# Mutating an antibody against a KOW domain

The target is a KOW domain-containing protein from a marine sediment metagenome: MTDNEKMTKILGDIMTIIDHKCLQTIQSAARNRRNEVAQVETATWRIDDEVQLLPEHQYRKPHGAIGKVQKINKVKIVVDFGNGMIYTVPKTMLTRIS

The starting antibody Fv, numbered sequentially along each chain (H: heavy, L: light; unprefixed residues are the target's): VH: QVQLQQSGAELVRPGTSVKVSCKASGYSITRAAMEWIKQRPGQGLEWIGVIVPAFDHTNYNEKFRVKATLTADKSSSTAYMQLSSLTSDDSAVYFCARTKFDYWGQGTLVTVSA VL: DIVMTQAAPSVPVTPGESVSISCRSSKSLDEPDDPPELFWFLQRPGQSPQVLIYRASTRASGVPDRFSGSGSGTAFTLRISRVEAEDVGVYYCMQNLDASLTFGSGTRLEIK

Predicted complex (target, then binder):
Amino acid sequence: MTDNEKMTKILGDIMTIIDHKCLQTIQSAARNRRNEVAQVETATWRIDDEVQLLPEHQYRKPHGAIGKVQKINKVKIVVDFGNGMIYTVPKTMLTRIS
Amino acid sequence: QVQLQQSGAELVRPGTSVKVSCKASGYSITRAAMEWIKQRPGQGLEWIGVIVPAFDHTNYNEKFRVKATLTADKSSSTAYMQLSSLTSDDSAVYFCARTKFDYWGQGTLVTVSA
Amino acid sequence: DIVMTQAAPSVPVTPGESVSISCRSSKSLDEPDDPPELFWFLQRPGQSPQVLIYRASTRASGVPDRFSGSGSGTAFTLRISRVEAEDVGVYYCMQNLDASLTFGSGTRLEIK
Repeated sequence: MTDNEKMTKILGDIMTIIDHKCLQTIQSAARNRRNEVAQVETATWRIDDEVQLLPEHQYRKPHGAIGKVQKINKVKIVVDFGNGMIYTVPKTMLTRIS
Repeated sequence: QVQLQQSGAELVRPGTSVKVSCKASGYSITRAAMEWIKQRPGQGLEWIGVIVPAFDHTNYNEKFRVKATLTADKSSSTAYMQLSSLTSDDSAVYFCARTKFDYWGQGTLVTVSA
Repeated sequence: DIVMTQAAPSVPVTPGESVSISCRSSKSLDEPDDPPELFWFLQRPGQSPQVLIYRASTRASGVPDRFSGSGSGTAFTLRISRVEAEDVGVYYCMQNLDASLTFGSGTRLEIK
């Protein structure tokens, strides 16, 4: 089963849940799993790797900017987007281009 | 050399629509977001919204959610802003700007007159 | 939305002197790991805006060191030392914290 097929099934089930505590637990589980996936993906990243900042609905610009990894911390990555625009962003908000 | 070239001035009637283009050269629009900014004559700057072509993502200032539609053509590296149901309040210079605001288009004057 | 206030609509200055331009936000622009999300722009007559300072104090590439930014929380200052004729224009602050970006009303720098 593909991730998209899994997602479709999960979203269908979520729409049937009315208990706020259950919905909060689902939110936490998804967030924690996203952090775990990001840790695995970024384990091979190196300084000067090209990365792209994922879009965010509520906070943070610059959306879609490409920058170079300057420093890799435990949860966050320092990225140089050029012109002295250096941002510290969560590993979950980046995808590697190269 | 990065350059954002916008389409020319528009003189349009109330109730119609207009589409402003912003062509990026020196980079592909899939490598950054494009912001759109409004400036009425003698007035300050107002953010309209942003498009992120790589992820098919848009976000709008609530004031412009119905007024403006942002699109992009990745193959021509061109961003577009369509303004609908034009009124005199829409008469302004409109800028495109690359994310980080390091490069701006030259501006497009839109004049709405009866 | 975060309201950005530039209390002075214009500031007169004698060439060679220094000037400060103030900006306040309705909400703190501080970030845990990064400088405050406050940008400064200059729009010269008949031109597009250009970024001068991002994140309160970092000068954009090519901006002379006589431009400096400072501040945190809700209060920010752009300082221009040894003002030159080419510095004439309107200075805008902008918050880059919220997804819905907002600008100050602008401060016009005028040479006496």

Every structure and binding outcome here comes from computation, not experiment.

## Step 1

Is a variant with R to Y at position H:31, D to H at L:34, Y to L at L:54 and R to W at L:55 likely to gain or lose affinity?

Likely to lose heavily, so the starting design remains the parent, the best so far. No reliable pose emerges. Originally, H:R31 in CDR-H1 forms a salt bridge with E50, L:Y54 packs against N83 and M85, and L:D34 and L:R55 hydrogen-bond to the T88 and I86 backbones. No single mutation can be blamed.

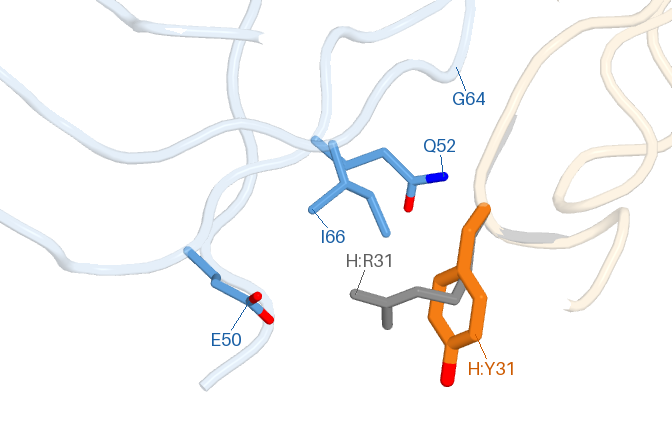
R to Y at H:31, overlaid on the parent's pose near E50 and I66, with the old side chain gray, the new orange and the target blue. Each close-up shows one of several predicted models, with close polar atoms joined by dashes; the discussion ignores those that don't recur across predictions.

## Step 2

Does K to I at position H:100 compromise recognition of the target?

No, predicted recognition improves, making this the parent. This CDR-H3 position gives up a hydrogen bond to the F81 backbone but keeps touching M85. A hydrophobic side chain probably suits that greasy neighbor better than a charge.

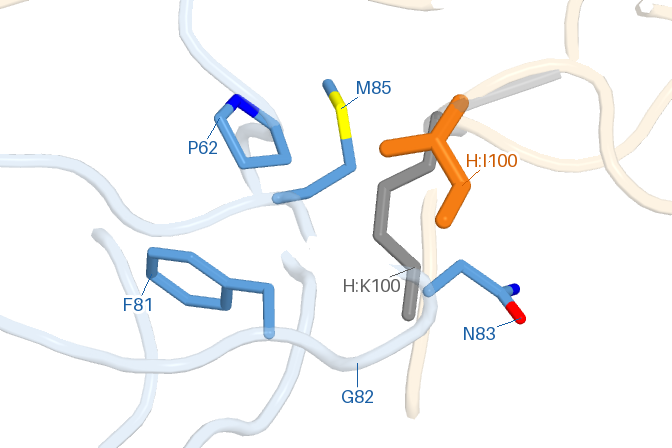
K to I at H:100, near F81 and M85.

## Step 3

Would you expect D to I at position H:102 to help the antibody engage the target?

No, predicted engagement barely changes, and the parent stays. In CDR-H3, packing against N83 replaces a hydrogen bond to it, suggesting that bond is dispensable.

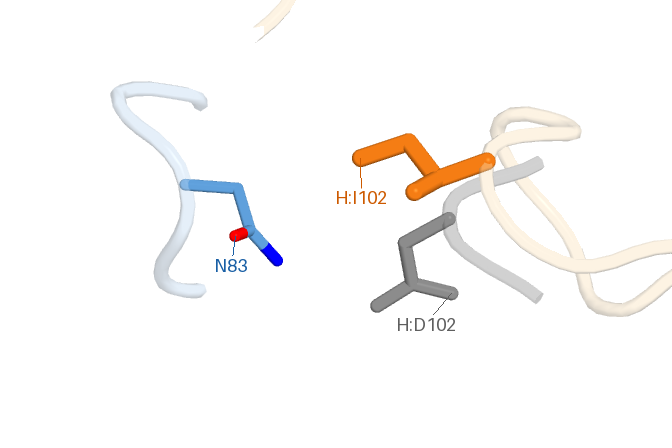
D to I at H:102, beside N83.

## Step 4

Does binding survive R to P at position H:31, D to Q at H:102, E to I at L:37 and L to W at L:97 intact?

No, predicted binding weakens sharply, with no credible pose. The parent stays. Its four residues hydrogen-bond to I66, N83, Y87 and R60, respectively. Proline lacks both arginine's charge and a backbone NH, though any of these mutations could contribute.

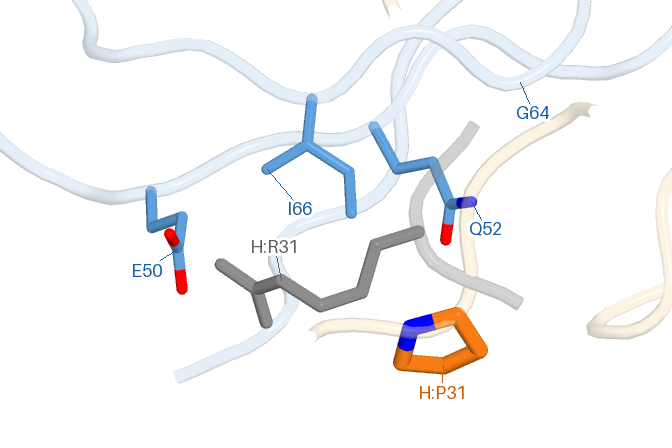
R to P at H:31, near E50 and I66.

## Step 5

Is affinity likely to rise or fall with A to S at position H:32, V to Y at H:50, N to E at H:59 and T to I at H:99?

Likely to rise, and all four carry forward. In CDR-H2, H:Y50 packs against R60, which valine only grazed, and H:E59 gains a hydrogen bond to the target's H57. H:I99 adds H63 to its P62 contact, while H:S32 keeps the backbone bond to G64. Broader coverage of this target loop may explain the shared gain.

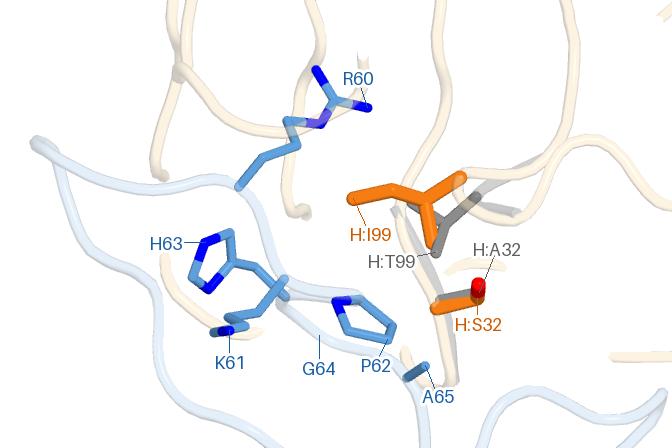
T to I at H:99 and A to S at H:32, near P62, H63 and G64.

## Step 6

Does F to I at position H:55 compromise recognition?

Yes, predicted recognition suffers, and the parent stays. The CDR-H2 ring spans Q52, L54 and P55, whereas isoleucine reaches only P55. H:T30 also loses its bond to Q52. This patch seems to need a broad side chain.

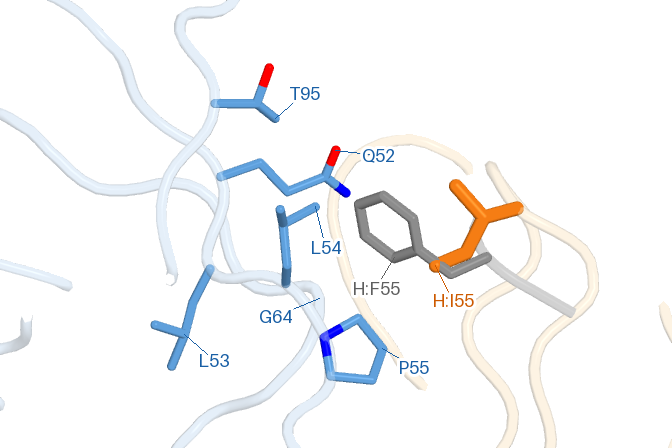
F to I at H:55, near Q52, L54 and P55.

## Step 7

Would you expect S to L at position L:61 to help engagement?

No, predicted engagement is about the same, so the parent stays. This CDR-L2 position goes from brushing N83 to hydrogen-bonding with it through the backbone, which requires no particular side chain.

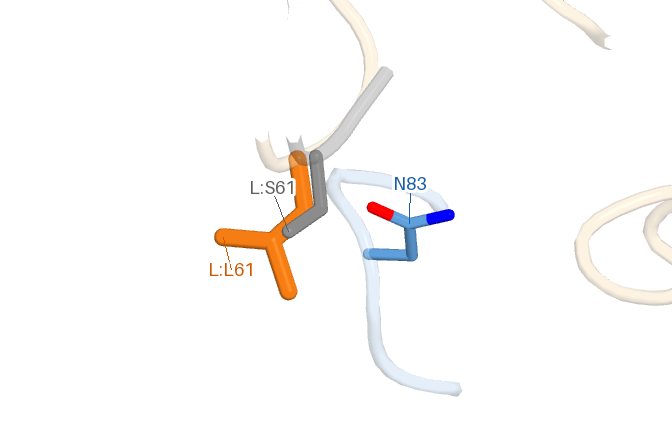
S to L at L:61, beside N83.

## Step 8

Does binding survive F to W at position H:55 intact?

Yes, predicted binding holds without improving, and the parent stays. Tryptophan retains Q52, L54 and P55 and adds T95. Either ring apparently covers enough of the patch.

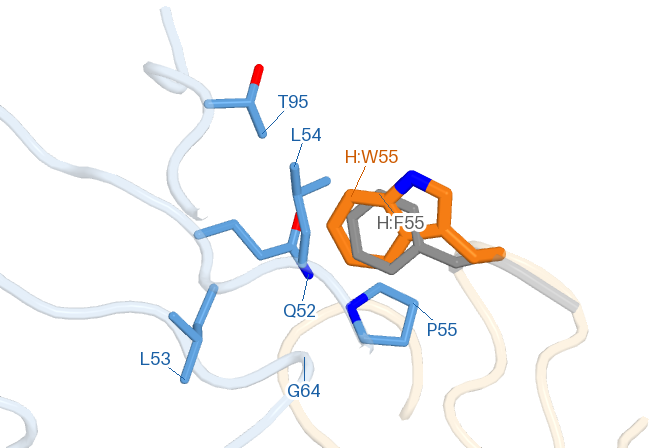
F to W at H:55, near Q52, L54, P55 and T95.

## Step 9

Is affinity likely to rise or fall with R to L at position H:31, Y to R at H:50, D to E at L:33 and R to S at L:55?

Likely to fall steeply, with no dependable pose. The parent stays. Leucine cannot replace the E50 salt bridge, serine probably cannot reach I86, and arginine at H:50 may repel R60. L:E33 at least keeps the charge that pairs with K76. These effects remain unseparated.

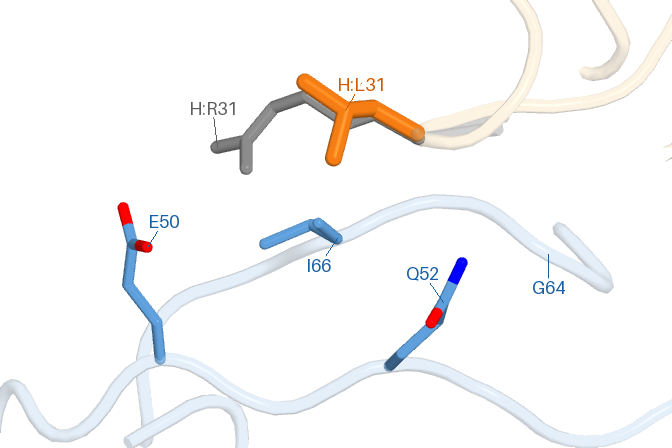
R to L at H:31, overlaid on the parent's pose near E50 and I66.

## Step 10

Does V to Q at position H:52 compromise recognition?

Yes, severely in the prediction, and the parent stays. This CDR-H2 position shifts from H63 to G64, while H:R31 loses its backbone bond to I66 and H:D102 its bond to N83. A longer, polar side chain may unseat the surrounding loops.

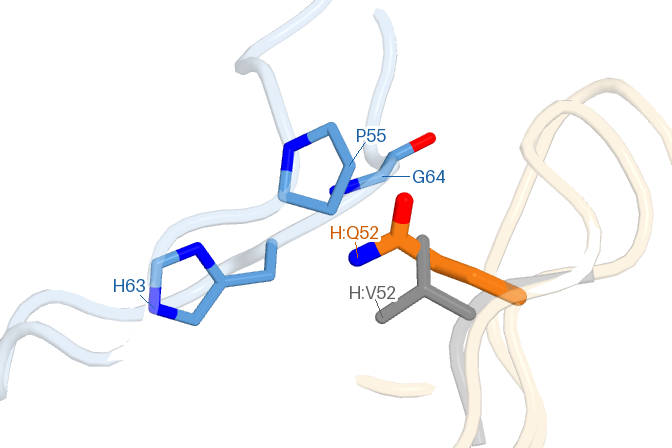
V to Q at H:52, near H63 and G64.

## Step 11

Would you expect A to R at position H:33, A to V at H:54, S to I at L:61 and L to F at L:101 to help engagement?

No, they should hinder it greatly, so the parent stays. H:R33 gains a bond to the H63 backbone and L:I61 packs against N83, but H:V54 still only grazes Q52 and L:F101 loses R60. CDR-H1 sheds its backbone bonds to Q52, G64 and I66, possibly through crowding.

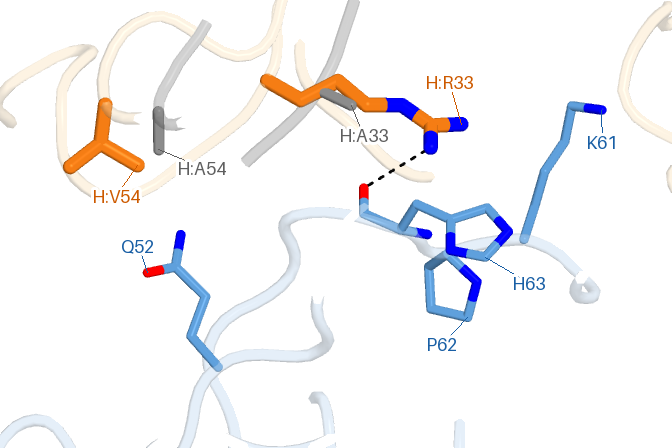
A to R at H:33 and A to V at H:54, near Q52 and H63.

## Step 12

Does binding survive Y to V at position H:50, V to F at H:52, I to G at H:99 and I to K at H:100 intact?

No, predicted binding drops sharply, and the parent stays. H:F52 touches more of the target, but H:V50 loses R60, H:G99 loses P62 and H63, and H:K100 only skims P62 and M85. Thinner hydrophobic packing is a plausible cause.

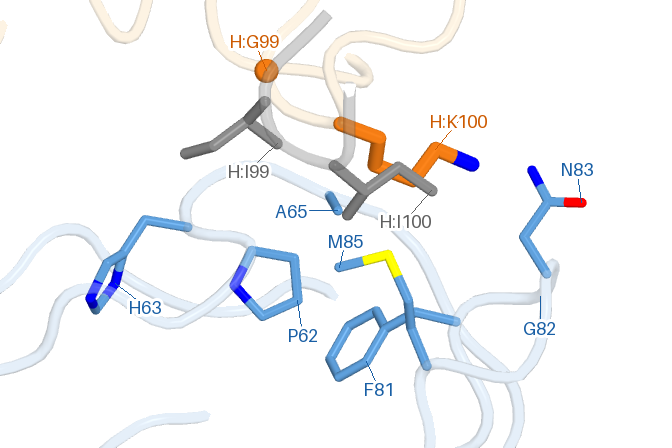
I to K at H:100 and I to G at H:99, near P62, H63 and M85.

## Step 13

Is I to V at position H:100 likely to gain or lose affinity?

Likely neither, and the parent stays. Valine still packs against P62 and M85, so a smaller branched hydrophobe seems sufficient.

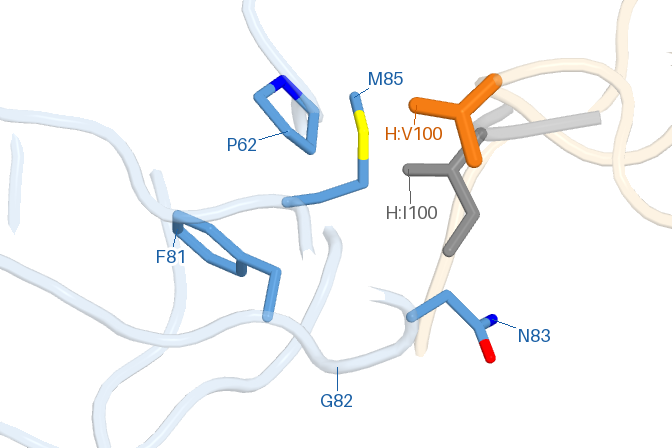
I to V at H:100, near P62 and M85.

## Step 14

Do Y to S at position H:50, F to L at H:55, I to L at H:100 and E to Y at L:31 compromise recognition?

Yes, predicted recognition declines, and the parent stays. H:S50 loses R60 and H:L55 loses L54, while H:L100 keeps its partners. In CDR-L1, L:Y31 trades a K61 salt bridge for contact with R60. CDR-H1 also loses backbone bonds, so the cost may be spread widely.

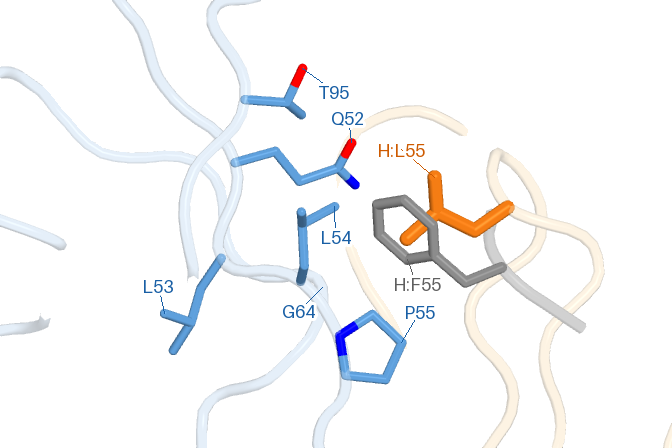
F to L at H:55, near Q52, L54 and P55.

## Step 15

Would you expect S to W at position H:32 to help engagement?

No, it should hinder engagement, and the parent stays. Tryptophan packs against A65 and F81 but forfeits the backbone bond to G64. Its bulk probably holds CDR-H1 away from the target strand.

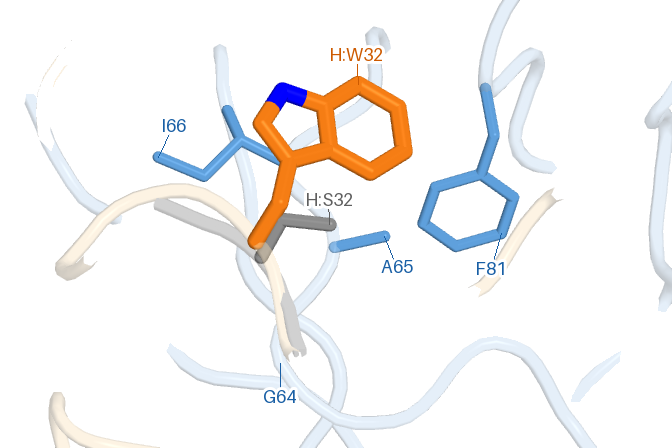
S to W at H:32, near G64, A65 and F81.

## Step 16

Does binding survive F to W at position H:55, P to G at L:35, L to Y at L:97 and D to L at L:98 intact?

Yes, and it is predicted to improve, so all four carry forward. In CDR-L3, L:Y97 and L:L98 newly pack against Y59, with the backbone bond to R60 preserved. H:W55 adds L53 and T95. L:G35 makes no lasting contact, but its flexibility may help L:D34 form a new salt bridge with K61. Since tryptophan alone was neutral, the light-chain mutations probably contribute.

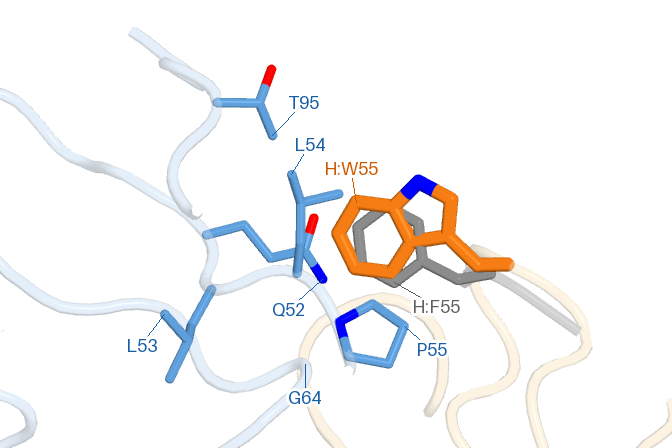
F to W at H:55, near L53, L54, P55 and T95.

## Step 17

Is affinity likely to rise or fall with W to F at position H:55, H to Y at H:57, E to D at L:37 and N to A at L:96?

Likely neither, and the parent stays. Both new CDR-H2 rings still touch P55, again suggesting aromatic tolerance. The light-chain mutations remove two hydrogen bonds to Y87, which are either dispensable or offset, perhaps by a new bond from H:Y50 to H63.

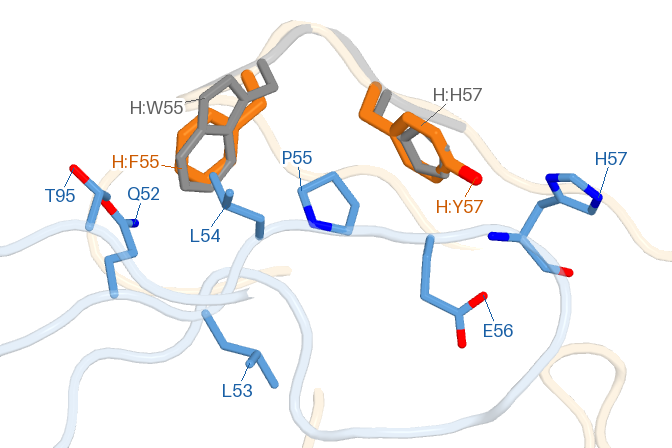
W to F at H:55 and H to Y at H:57, near L54, P55 and the target's H57.

## Step 18

Do E to N at position H:59, I to N at H:99, E to D at L:37 and L to D at L:98 compromise recognition?

Yes, predicted recognition weakens, and the parent stays. H:N59 loses the target's H57 and L:D98 loses Y59. L:D37 keeps Y87, and H:N99 keeps P62 while gaining a bond to the H63 backbone. That polar gain apparently cannot repay the lost packing.

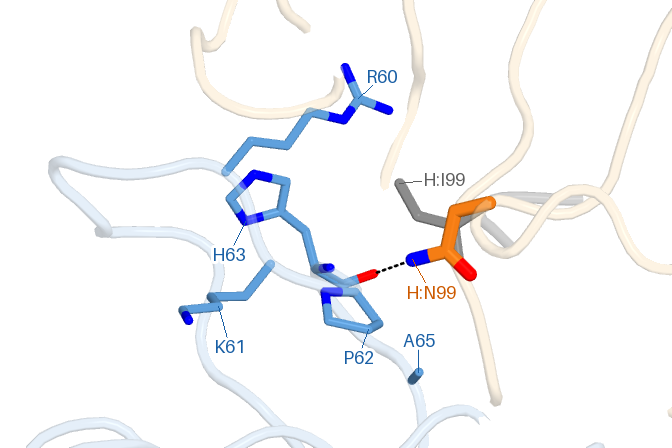
I to N at H:99, near P62 and H63.

## What this target wants

The best design comes from step 16 and is predicted to bind far better than the start, with moderate confidence in its interface: VH: QVQLQQSGAELVRPGTSVKVSCKASGYSITRSAMEWIKQRPGQGLEWIGYIVPAWDHTEYNEKFRVKATLTADKSSSTAYMQLSSLTSDDSAVYFCARIIFDYWGQGTLVTVSA VL: DIVMTQAAPSVPVTPGESVSISCRSSKSLDEPDDGPELFWFLQRPGQSPQVLIYRASTRASGVPDRFSGSGSGTAFTLRISRVEAEDVGVYYCMQNYLASLTFGSGTRLEIK

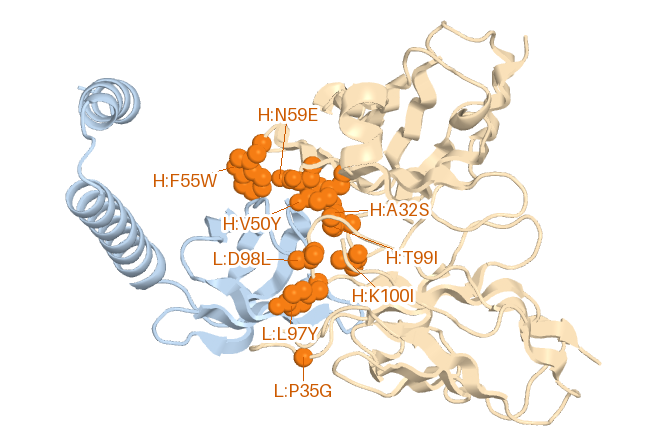
The final complex, with the target pale blue, the antibody pale orange and mutated side chains as orange spheres.

The predictions favor a branched hydrophobe at H:100 against P62 and M85, an aromatic ring at H:55 over Q52, L54 and P55, and compact residues at H:32 and H:52. With evidence only from combined mutations, they also favor H:Y50, H:E59, H:I99, L:Y97 and L:L98 covering the target loop from H57 to H63.

Around this packing, the favored design keeps H:R31 paired with E50, acidic CDR-L1 residues facing K61 and K76, and L:R55 bonded to the I86 backbone. Every variant replacing H:R31 loses its pose, though each carries other mutations.

The predictions disfavor lysine at H:100, aliphatic residues at H:55, glutamine at H:52, and bulk that breaks CDR-H1's backbone hydrogen bonds, even when it adds contacts.